Side-chain replacements in a nanobody against a cytochrome c domain

The target was a cytochrome c domain-containing protein from Komagataeibacter.

Target sequence: MKKRLLAALFSLSLPAAPALAADGAALFQTNCSACHQADGQGVPGQFPPLAGRVSKIAATPEGRQYVIAVALNGLMGPITAAGNTYASFMPPFKTLPDDQIAAILNHVAGLPSGPDATVFTAEDVAAGRKESLTPPAVIEKRKALDAQHPLP

Starting nanobody, numbered sequentially rather than by an antibody scheme: DVQLVESGGGSVQAGGSLRLSCAASGKFYSNDAYGWFRQAPGKEREGVAAGSASGGTRYYADSVKGRFTVSLDNAENTVYLQMNSLKPEDTALYYCAALLRPRSPDKPNPRILYWGQGTQVTVSS

Backbone model:
């Protein structure tokens, strides 16, 4: 009884909070929100919205692969998003570690106000690095996907 | 507010060279990006070349890789596009673009995508 109660009092010092994954919200704020805004709504005519869109694109394996390719390699050229055309100029973020890219993309999939998703993994990002693309070449990948699964 | 002004466009025969310049009214900082886009008649504006002010990786469309070189002279706040071995297919209106963080005393420092007004490149056979 007393030894179990002393173990419960040492449970107040439970330092064994699970190791936190990379903080997707903080990483999004640092790397992405200057363009896409904190709520992922973008800026009309400049930066496409992410909120409510990326979660739909990421619903398929091909969509997740495309979203990873955009984050890693950037995007440079014309896209249509939410009925508007953008001459996109998004720089690549492939210098970030795989777990950080996955955390960012899971945060993005939860925007504007949902919890972070769990649909992207560091392994998915690592696999995406095997296809070396330039930002203009990512436009061709988008076109192929859009022809089979019209993107929002 | 930042302005981008392109120059150096003109007419040239196939196989020739041109150097485009883009004078920026503001300074580039290490996380800023610059690039060139082009628009041929009846086509959408496409990406041609881009770089980072930190001097890192530069990117090119497959159609221009090995022929075009993008650079920044940060002392002169000028972006260049060296275009060699020009082809008739390179005929387009060329736009400078910059992704910058202009300062605003009344607001956070968001990134803004700036465009020049374009300079015409015409390549004849």
């Amino acid at each position: 009884m007393k030894k179990r109660l002393l173990a419960a009092l040492f449970s107040l010092s439970l330092p064994a909070a699970p190791a936190l994954a990379a903080d997707g919200a903080a990483l999004f704020q640092t790397n992405c929100s200057a363009c896409h805004q904190a709520d992922g709504q973008g800026v009309p005519g400049q930066f496409p919205p992410l909120a409510g869109r990326v979660s739909k694109i990421a619903a398929t394996p091909e969509g997740r692969q495309y979203v990873i390719a955009v984050a890693l390699n950037g995007l440079m050229g014309p896209i249509t998003a939410a009925g508007n055309t953008y001459a996109s100029f998004m720089p690549p973020f492939k210098t970030l570690p795989d777990d950080q890219i996955a955390a960012i993309l899971n945060h993005v999939a939860g925007l504007p106000s949902g919890p972070d998703a769990t649909v992207f993994t560091a392994e998915d990002v690592a696999a995406g690095r095997k296809e070396s693309l330039t930002p203009p070449a990512v436009i061709e990948k988008r076109k192929a996907l859009d022809a089979q699964h019209p993107l929002p | 507010d930042v302005q981008l002004v392109e120059s150096g466009g003109g007419s040239v025969q196939a196989g020739g060279s041109l150097r485009l310049s883009c004078a920026a009214s503001g300074k580039f900082y290490s996380n800023d990006a610059y690039g060139w886009f082009r628009q041929a008649p009846g086509k959408e504006r496409e990406g041609v070349a881009a770089g980072s002010a930190s001097g890192g990786t530069r990117y090119y469309a497959d159609s221009v890789k090995g022929r075009f070189t993008v650079s920044l002279d940060n002392a002169e706040n000028t972006v260049y596009l060296q275009m060699n071995s020009l082809k008739p297919e390179d005929t387009a209106l060329y736009y400078c673009a910059a992704l910058l963080r202009p300062r605003s005393p009344d607001k956070p420092n968001p990134r803004i995508l700036y465009w020049g007004q374009g300079t015409q490149v015409t390549v004849s056979s």

Every verdict on binding came from a predicted interface, so structures and outcomes alike were computed, not measured.

The first variant, p.Arg111Ile + p.Ile112Gln in the binder's CDR3 loop, scored far below the starting design, which remained the template (the best design so far). Arg111 had rested against the target's helical Ala34 and Cys35, with a backbone-to-backbone hydrogen bond to Ala34. Ile111 kept the packing but lost the bond, while position 112 stayed peripheral. The missing bond may have contributed, although the two replacements were not separated.

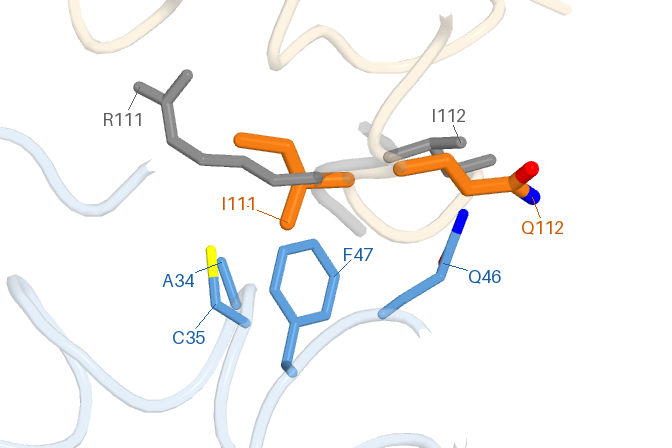
Replacements p.Arg111Ile + p.Ile112Gln, with old side chains in gray, new ones in orange, and target Ala34, Cys35, Gln46 and Phe47 in blue. The close-ups each come from a single predicted structure, whose polar contacts are dashed; the description keeps to bonds found in a majority of the models.

With p.Ala97Arg + p.Leu99Phe, also in CDR3, predicted binding was greatly reduced. In the template, Ala97 lay against target Phe89, and Leu99 against target Cys35, Phe47 and Pro91. The variant could not be placed reliably on the target, so its contacts were unknown. Plausibly, this closely fitted nonpolar patch could not accommodate a long charged side chain, an extra ring, or both.

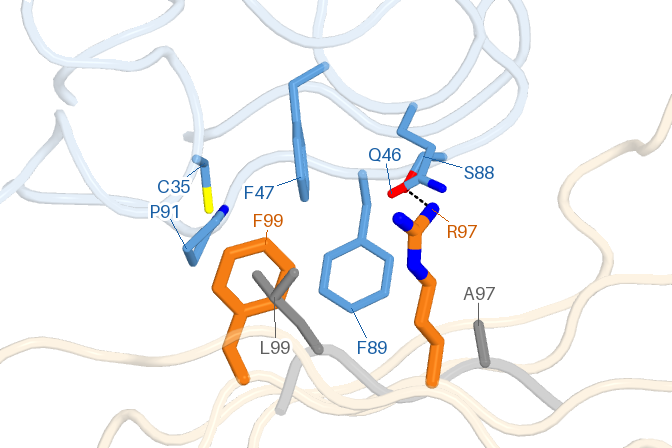
Replacements p.Ala97Arg + p.Leu99Phe with target Cys35, Phe47, Phe89 and Pro91.

The variant p.Ala33Phe + p.Ile112Lys scored above the template and took its place. In CDR1, Ala33 had reached only target Phe89, whereas Phe33 also met target Pro91. Lys112, like the isoleucine before it, merely grazed target Gln46 and Phe47. Aromatic rings pack well against proline, making Phe33 the likelier contributor, but neither replacement was tested alone. Both were carried forward.

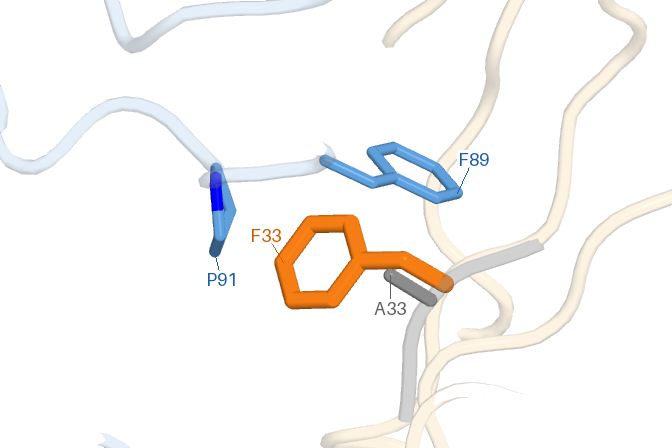
Replacement p.Ala33Phe beside target Phe89 and Pro91.

The modelled interaction got much weaker with p.Tyr34Phe + p.Ala50Tyr + p.Leu99Phe + p.Pro110Val. No dependable arrangement of the complex emerged. Binder Tyr34 and Pro110 had made only marginal contact, but Ala50 in CDR2 had sat against target Met76 and Phe89, and Leu99 against target Phe47 and Pro91. Putting rings at two already packed positions may have crowded the interface.

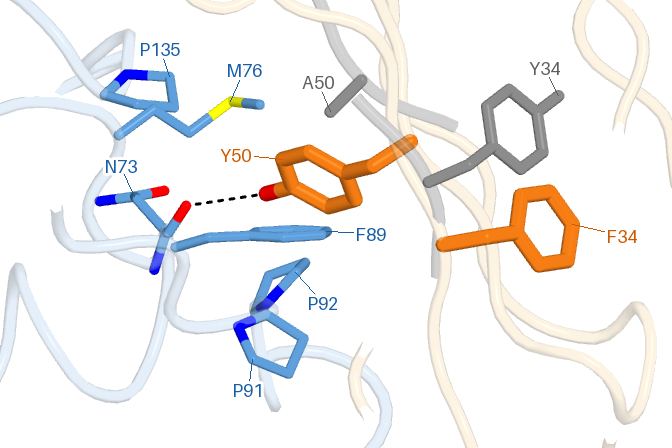
Replacements p.Tyr34Phe + p.Ala50Tyr with target residues including Met76, Phe89 and Pro91.

Next, p.Gly35Asp + p.Tyr59Arg scored far below the template. Binder Gly35 had just brushed target Met76 and Phe89, while Tyr59 in CDR2 had leaned on target Pro92 and Pro135. The variant's placement was too uncertain to yield contacts. Both replacements brought charge toward nonpolar surfaces, where shedding water would probably have been costly.

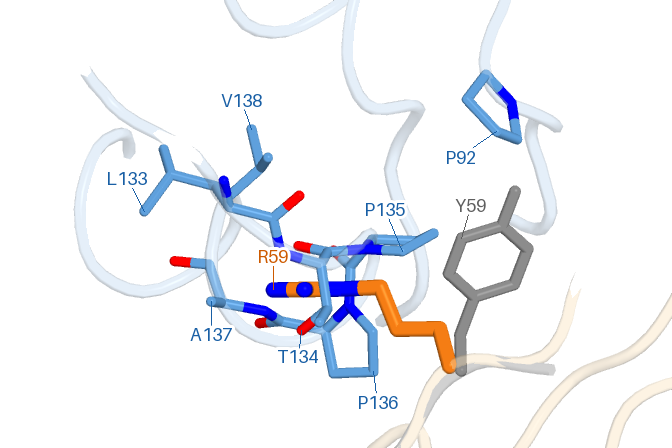
Replacement p.Tyr59Arg, with the variant laid onto the earlier design's pose, near target Pro92, Thr134, Pro135 and Pro136.

For p.Arg111Leu + p.Leu113Phe, predicted binding was sharply reduced. Leu111 still met target Cys35 but lost both packing and the hydrogen bond with target Ala34. Phe113 preserved the leucine's backbone hydrogen bond to target Gln46 and its contacts with target Phe47 and Phe89, adding Ser88. Elsewhere, binder Tyr59 gained target Phe89 as binder Ala97 lost it. Two framework contacts also disappeared: the bond from the Tyr60 backbone to target Thr134, and Ala61 against target Pro136. These distant losses suggested a subtly altered fit.

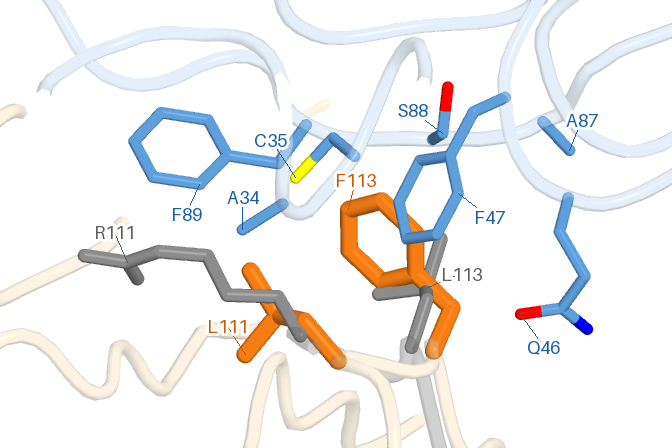
Replacements p.Arg111Leu + p.Leu113Phe with target Ala34, Cys35, Gln46, Phe47, Ser88 and Phe89.

The pair p.Tyr59Ile + p.Leu113Tyr was expected to hurt binding badly. Ile59 kept target Pro135 and exchanged Pro92 for Met76. Tyr113 touched more of the target and hydrogen-bonded to its Phe89 backbone, but gave up the bond to Gln46. Despite some new packing elsewhere, binder Ala50 lost target Phe89, and the Tyr60 and Ala61 framework contacts vanished. The added contacts apparently did not make up for those displaced.

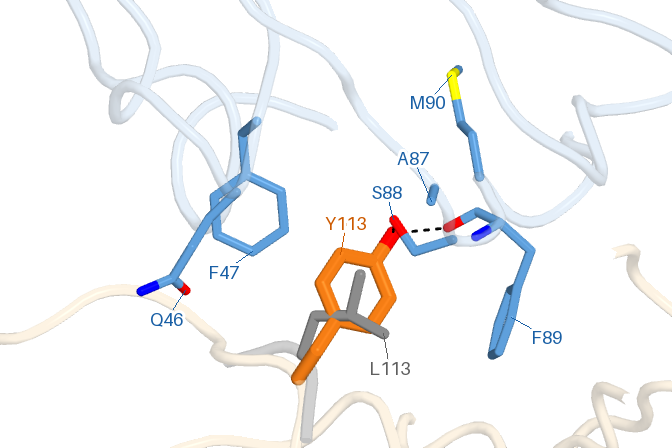
Replacement p.Leu113Tyr among target Gln46, Phe47, Ser88 and Phe89.

Combining p.Phe33Leu + p.Tyr59Met + p.Ala97Phe + p.Arg111Met made the modelled interaction far weaker. The binder shifted on the target: Leu33 lost target Phe89, Met59 left target Pro92 for Gly74, Met76 and Phe89, and the Met111 backbone bonded to target Thr30 instead of Ala34. Binder Phe37 and Ala50 lost target Met76, and binder Glu44 lost target Pro78. Phe97 still met target Phe89, where its bulk may have helped force the move.

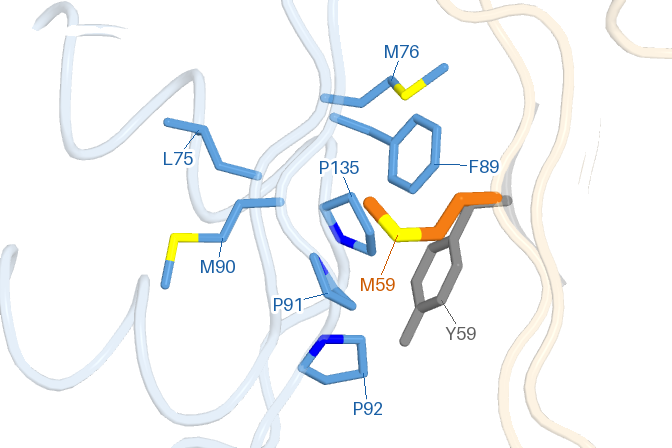
Replacement p.Tyr59Met, with the old binder laid onto the new pose, near target Met76, Phe89, Pro92 and Pro135.

The variant p.Tyr34Trp + p.Leu113Tyr scored far below the template. Binder Trp34 found no consistent partner. Tyr113 again bonded to the target's Phe89 backbone and lost the bond to Gln46. The Tyr60 bond went too, as did packing of binder Ala97 on target Phe89 and binder Arg111 on target Ala34. An aromatic residue at 113 had now repeatedly accompanied losses elsewhere, suggesting that leucine fitted better.

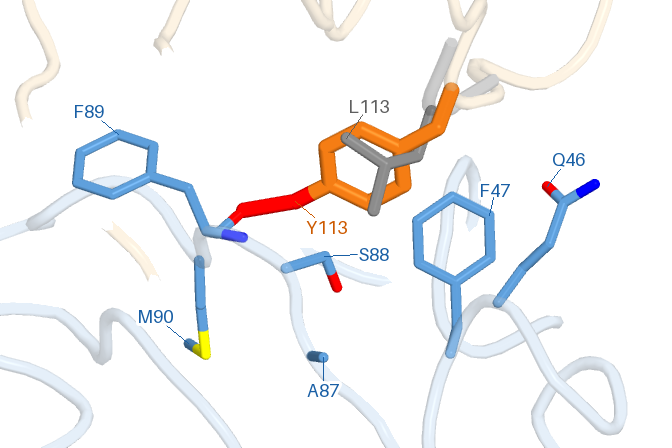
Replacement p.Leu113Tyr with target Gln46, Phe47 and Ala87 through Met90.

Predicted binding was heavily reduced by p.Tyr34His + p.Tyr59Trp + p.Arg111Ser + p.Leu113Met. Ser111 held the backbone bond to target Ala34 but no longer packed there or on Cys35, and Met113 retained only target Phe89. Trp59 gained target Phe89 while binder Phe37 lost it, binder His34 made no lasting contact, and the Tyr60 and Ala61 contacts were absent. Preserving the bond at 111 was evidently insufficient amid so many losses.

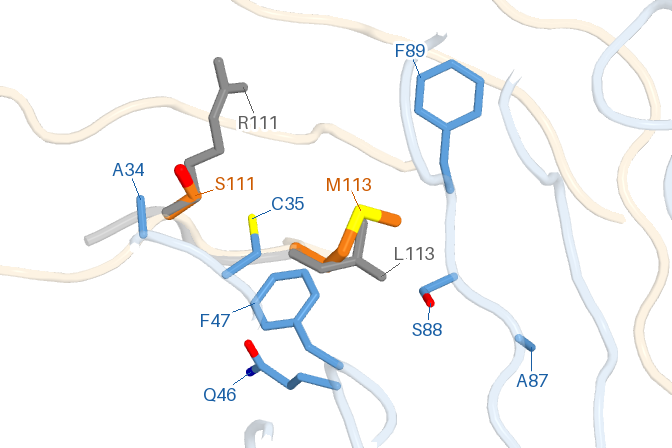
Replacements p.Arg111Ser + p.Leu113Met near target Ala34, Cys35, Gln46, Phe47 and Phe89.

With p.Phe33Tyr + p.Tyr34Thr, predicted binding was essentially unchanged, and the template was kept. Tyr33 covered target Phe89 and Pro91 as phenylalanine had, and binder Thr34 only skimmed target Phe89. The ring at 33 seemed to matter more than its hydroxyl, while binder position 34 appeared not to need a ring.

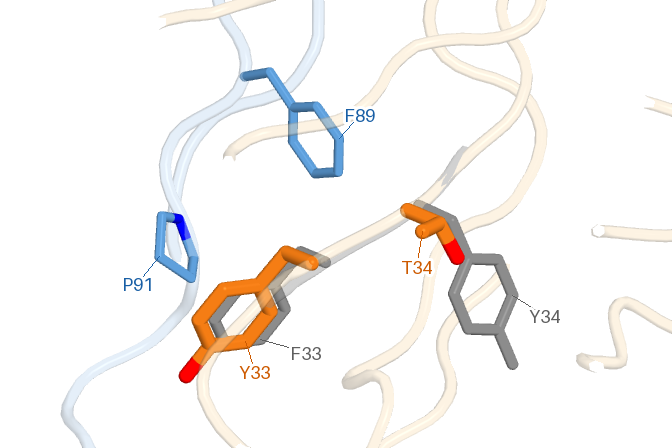
Replacements p.Phe33Tyr + p.Tyr34Thr beside target Phe89 and Pro91.

The modelled interaction got stronger with p.Tyr34Met + p.Ser54Gly + p.Thr57Arg + p.Pro110Lys, and all four entered the template. Pro110 had hardly reached target Ala34, whereas Lys110 hydrogen-bonded to target Gln37, a loop residue whose amide suited a long, flexible donor. Binder Met34 stayed marginal, and Gly54 and Arg57 had no regular partners. Binder Phe33 also gained target Pro92, and Leu99 regained target Cys35. Both the bond and the extra packing may have helped, but no single replacement could be credited.

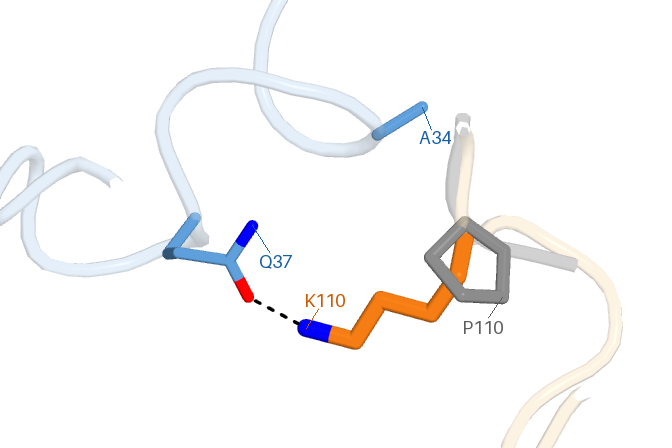
Replacement p.Pro110Lys with target Ala34 and Gln37.

The set p.Gly35Asn + p.Tyr59Pro + p.Leu99Trp + p.Leu113Arg scored far below this template. It gave no trustworthy bound structure, leaving only the old contacts to reason from. Tryptophan may have overfilled the space by target Cys35, Phe47 and Pro91, and arginine put charge where leucine had met target Phe47 and Phe89. Proline also removed the ring that had lain against target Pro92 and Pro135.

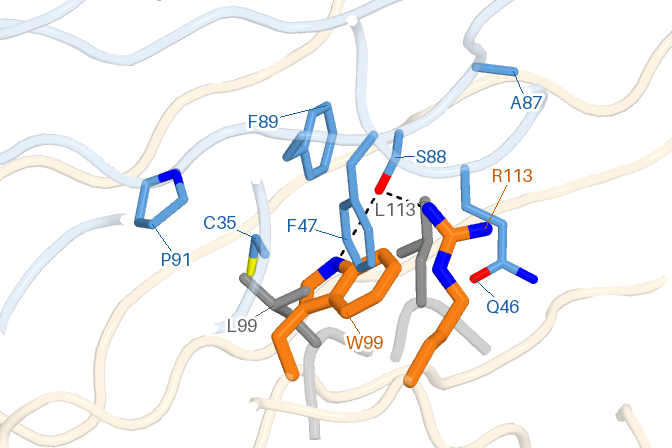
Replacements p.Leu99Trp + p.Leu113Arg with target Cys35, Gln46, Phe47, Phe89 and Pro91.

The variant p.Asn31Asp + p.Ser104Arg scored about level with the template and was not adopted. Neither position engaged the target consistently, before or after, although binder Leu99 picked up target Phe89. The new charges were probably tolerated because they lay outside the contact surface.

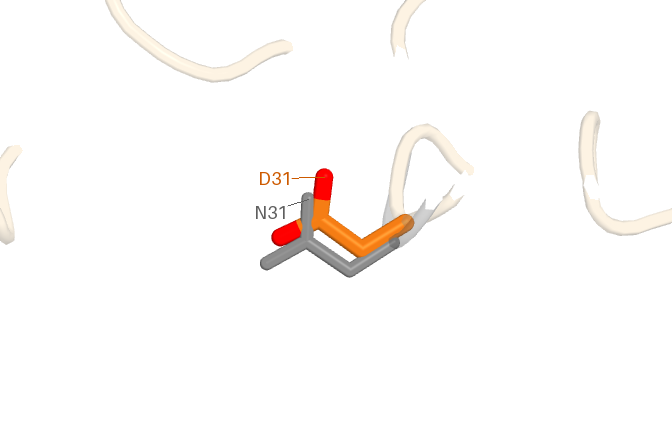
Replacement p.Asn31Asp, with no target residue near enough to be drawn.

For p.Asn31Asp + p.Ser52Phe, predicted binding was about the same, so the template stood. Asp31 remained uninvolved, but Phe52 reached target Pro91 and Pro92, which serine had not, and binder Leu99 added target Phe89. Meanwhile, binder Arg57 came close to target Lys94. Repulsion between these positive charges might have offset the packing, though the contacts alone could not settle this.

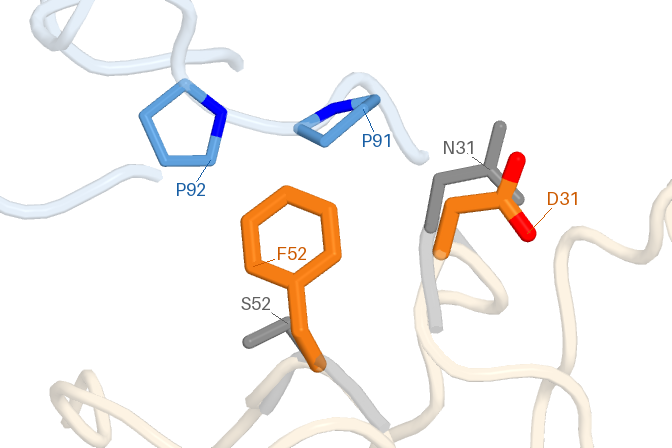
Replacements p.Asn31Asp + p.Ser52Phe with target Pro91 and Pro92.

Together, p.Ala50Ile + p.Leu99Val + p.Asn109Ser + p.Lys110Phe were expected to hurt binding greatly. The shorter Val99 scarcely reached target Cys35 and Phe47 and lost Pro91, while Phe110 could not supply the hydrogen bond to target Gln37. Ile50 kept the alanine's partners, and Ser109 stayed peripheral. The framework gained contacts with target Ala87 and Ser88, but binder Phe33, Tyr60 and Ala97 each lost an interaction. Alongside the earlier aromatic replacements, this suggested a narrow size preference at 99.

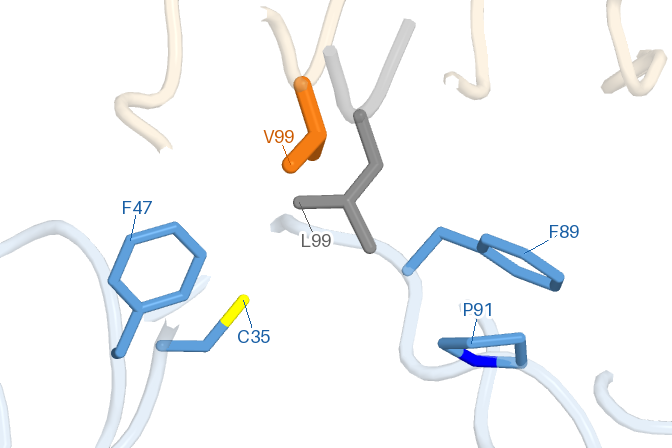
Replacement p.Leu99Val among target Cys35, Phe47, Phe89 and Pro91.

With p.Ala50Leu + p.Tyr59Thr + p.Arg111Tyr + p.Leu113Gly, the modelled interaction got much weaker. Leu50 and Tyr111 preserved their predecessors' contacts. Thr59, however, lost target Pro92, and Gly113 kept the backbone bond to target Gln46 but had no side chain to cover Phe47 and Phe89. Binder Phe33 also lost target Pro92, and the Tyr60 and Ala61 contacts disappeared. Lost nonpolar packing was a likely cause, despite gains by binder Leu99 and Trp115.

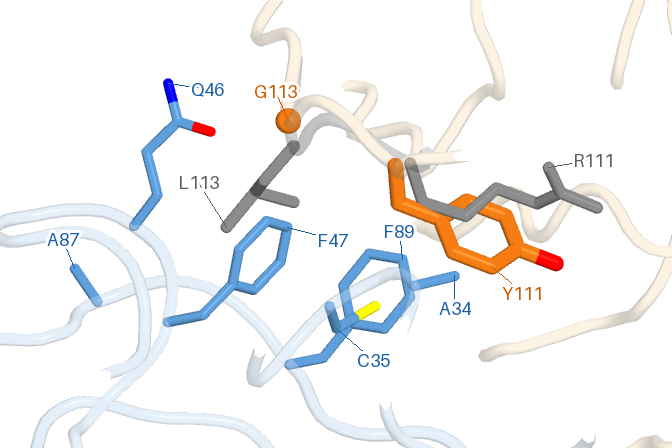
Replacements p.Arg111Tyr + p.Leu113Gly with target Ala34, Cys35, Gln46, Phe47 and Phe89.

The best design overall carried p.Ala33Phe + p.Tyr34Met + p.Ser54Gly + p.Thr57Arg + p.Pro110Lys + p.Ile112Lys. It scored far above the starting nanobody, and its interface was predicted with confidence.

Final sequence: DVQLVESGGGSVQAGGSLRLSCAASGKFYSNDFMGWFRQAPGKEREGVAAGSAGGGRRYYADSVKGRFTVSLDNAENTVYLQMNSLKPEDTALYYCAALLRPRSPDKPNKRKLYWGQGTQVTVSS

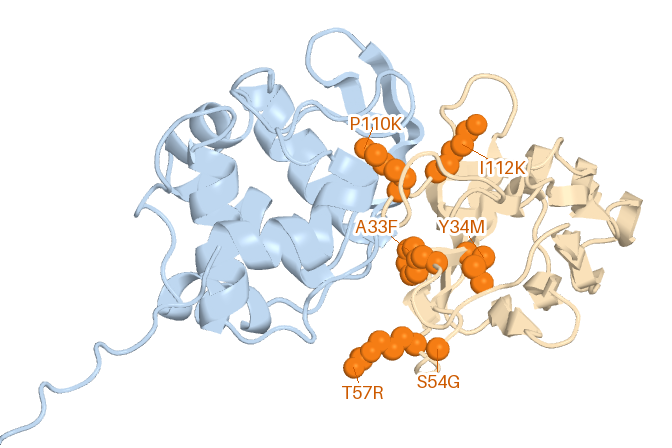
The whole final complex, with the target pale blue, the binder pale orange, and side chains that differ from the start as orange spheres.

The predictions favored a closely fitted nonpolar surface around target Phe89 and the nearby Phe47, Met76, Pro91 and Pro92. On the binder, that meant phenylalanine or tyrosine at 33, tyrosine at 59 against the target's prolines, leucines at 99 and 113, and small residues at 35, 50 and 97. Framework Phe37, Glu44, Ala61 and Trp115 extended the packing. Hydrogen bonds tied the backbones of binder Tyr60, Arg111 and Leu113 to target Thr134, Ala34 and Gln46 respectively, and lysine at 110 offered a donor to target Gln37.

Because replacements always came in groups, these preferences remained inferences. The predictions disfavored charge or added bulk at the binder's small positions, larger or smaller substitutes for the two leucines, and combinations that replaced Tyr59 or Arg111. They tolerated new charge at peripheral positions such as 31, 104 and 112, and favored designs that added contacts while leaving the central packing and backbone bonds in place.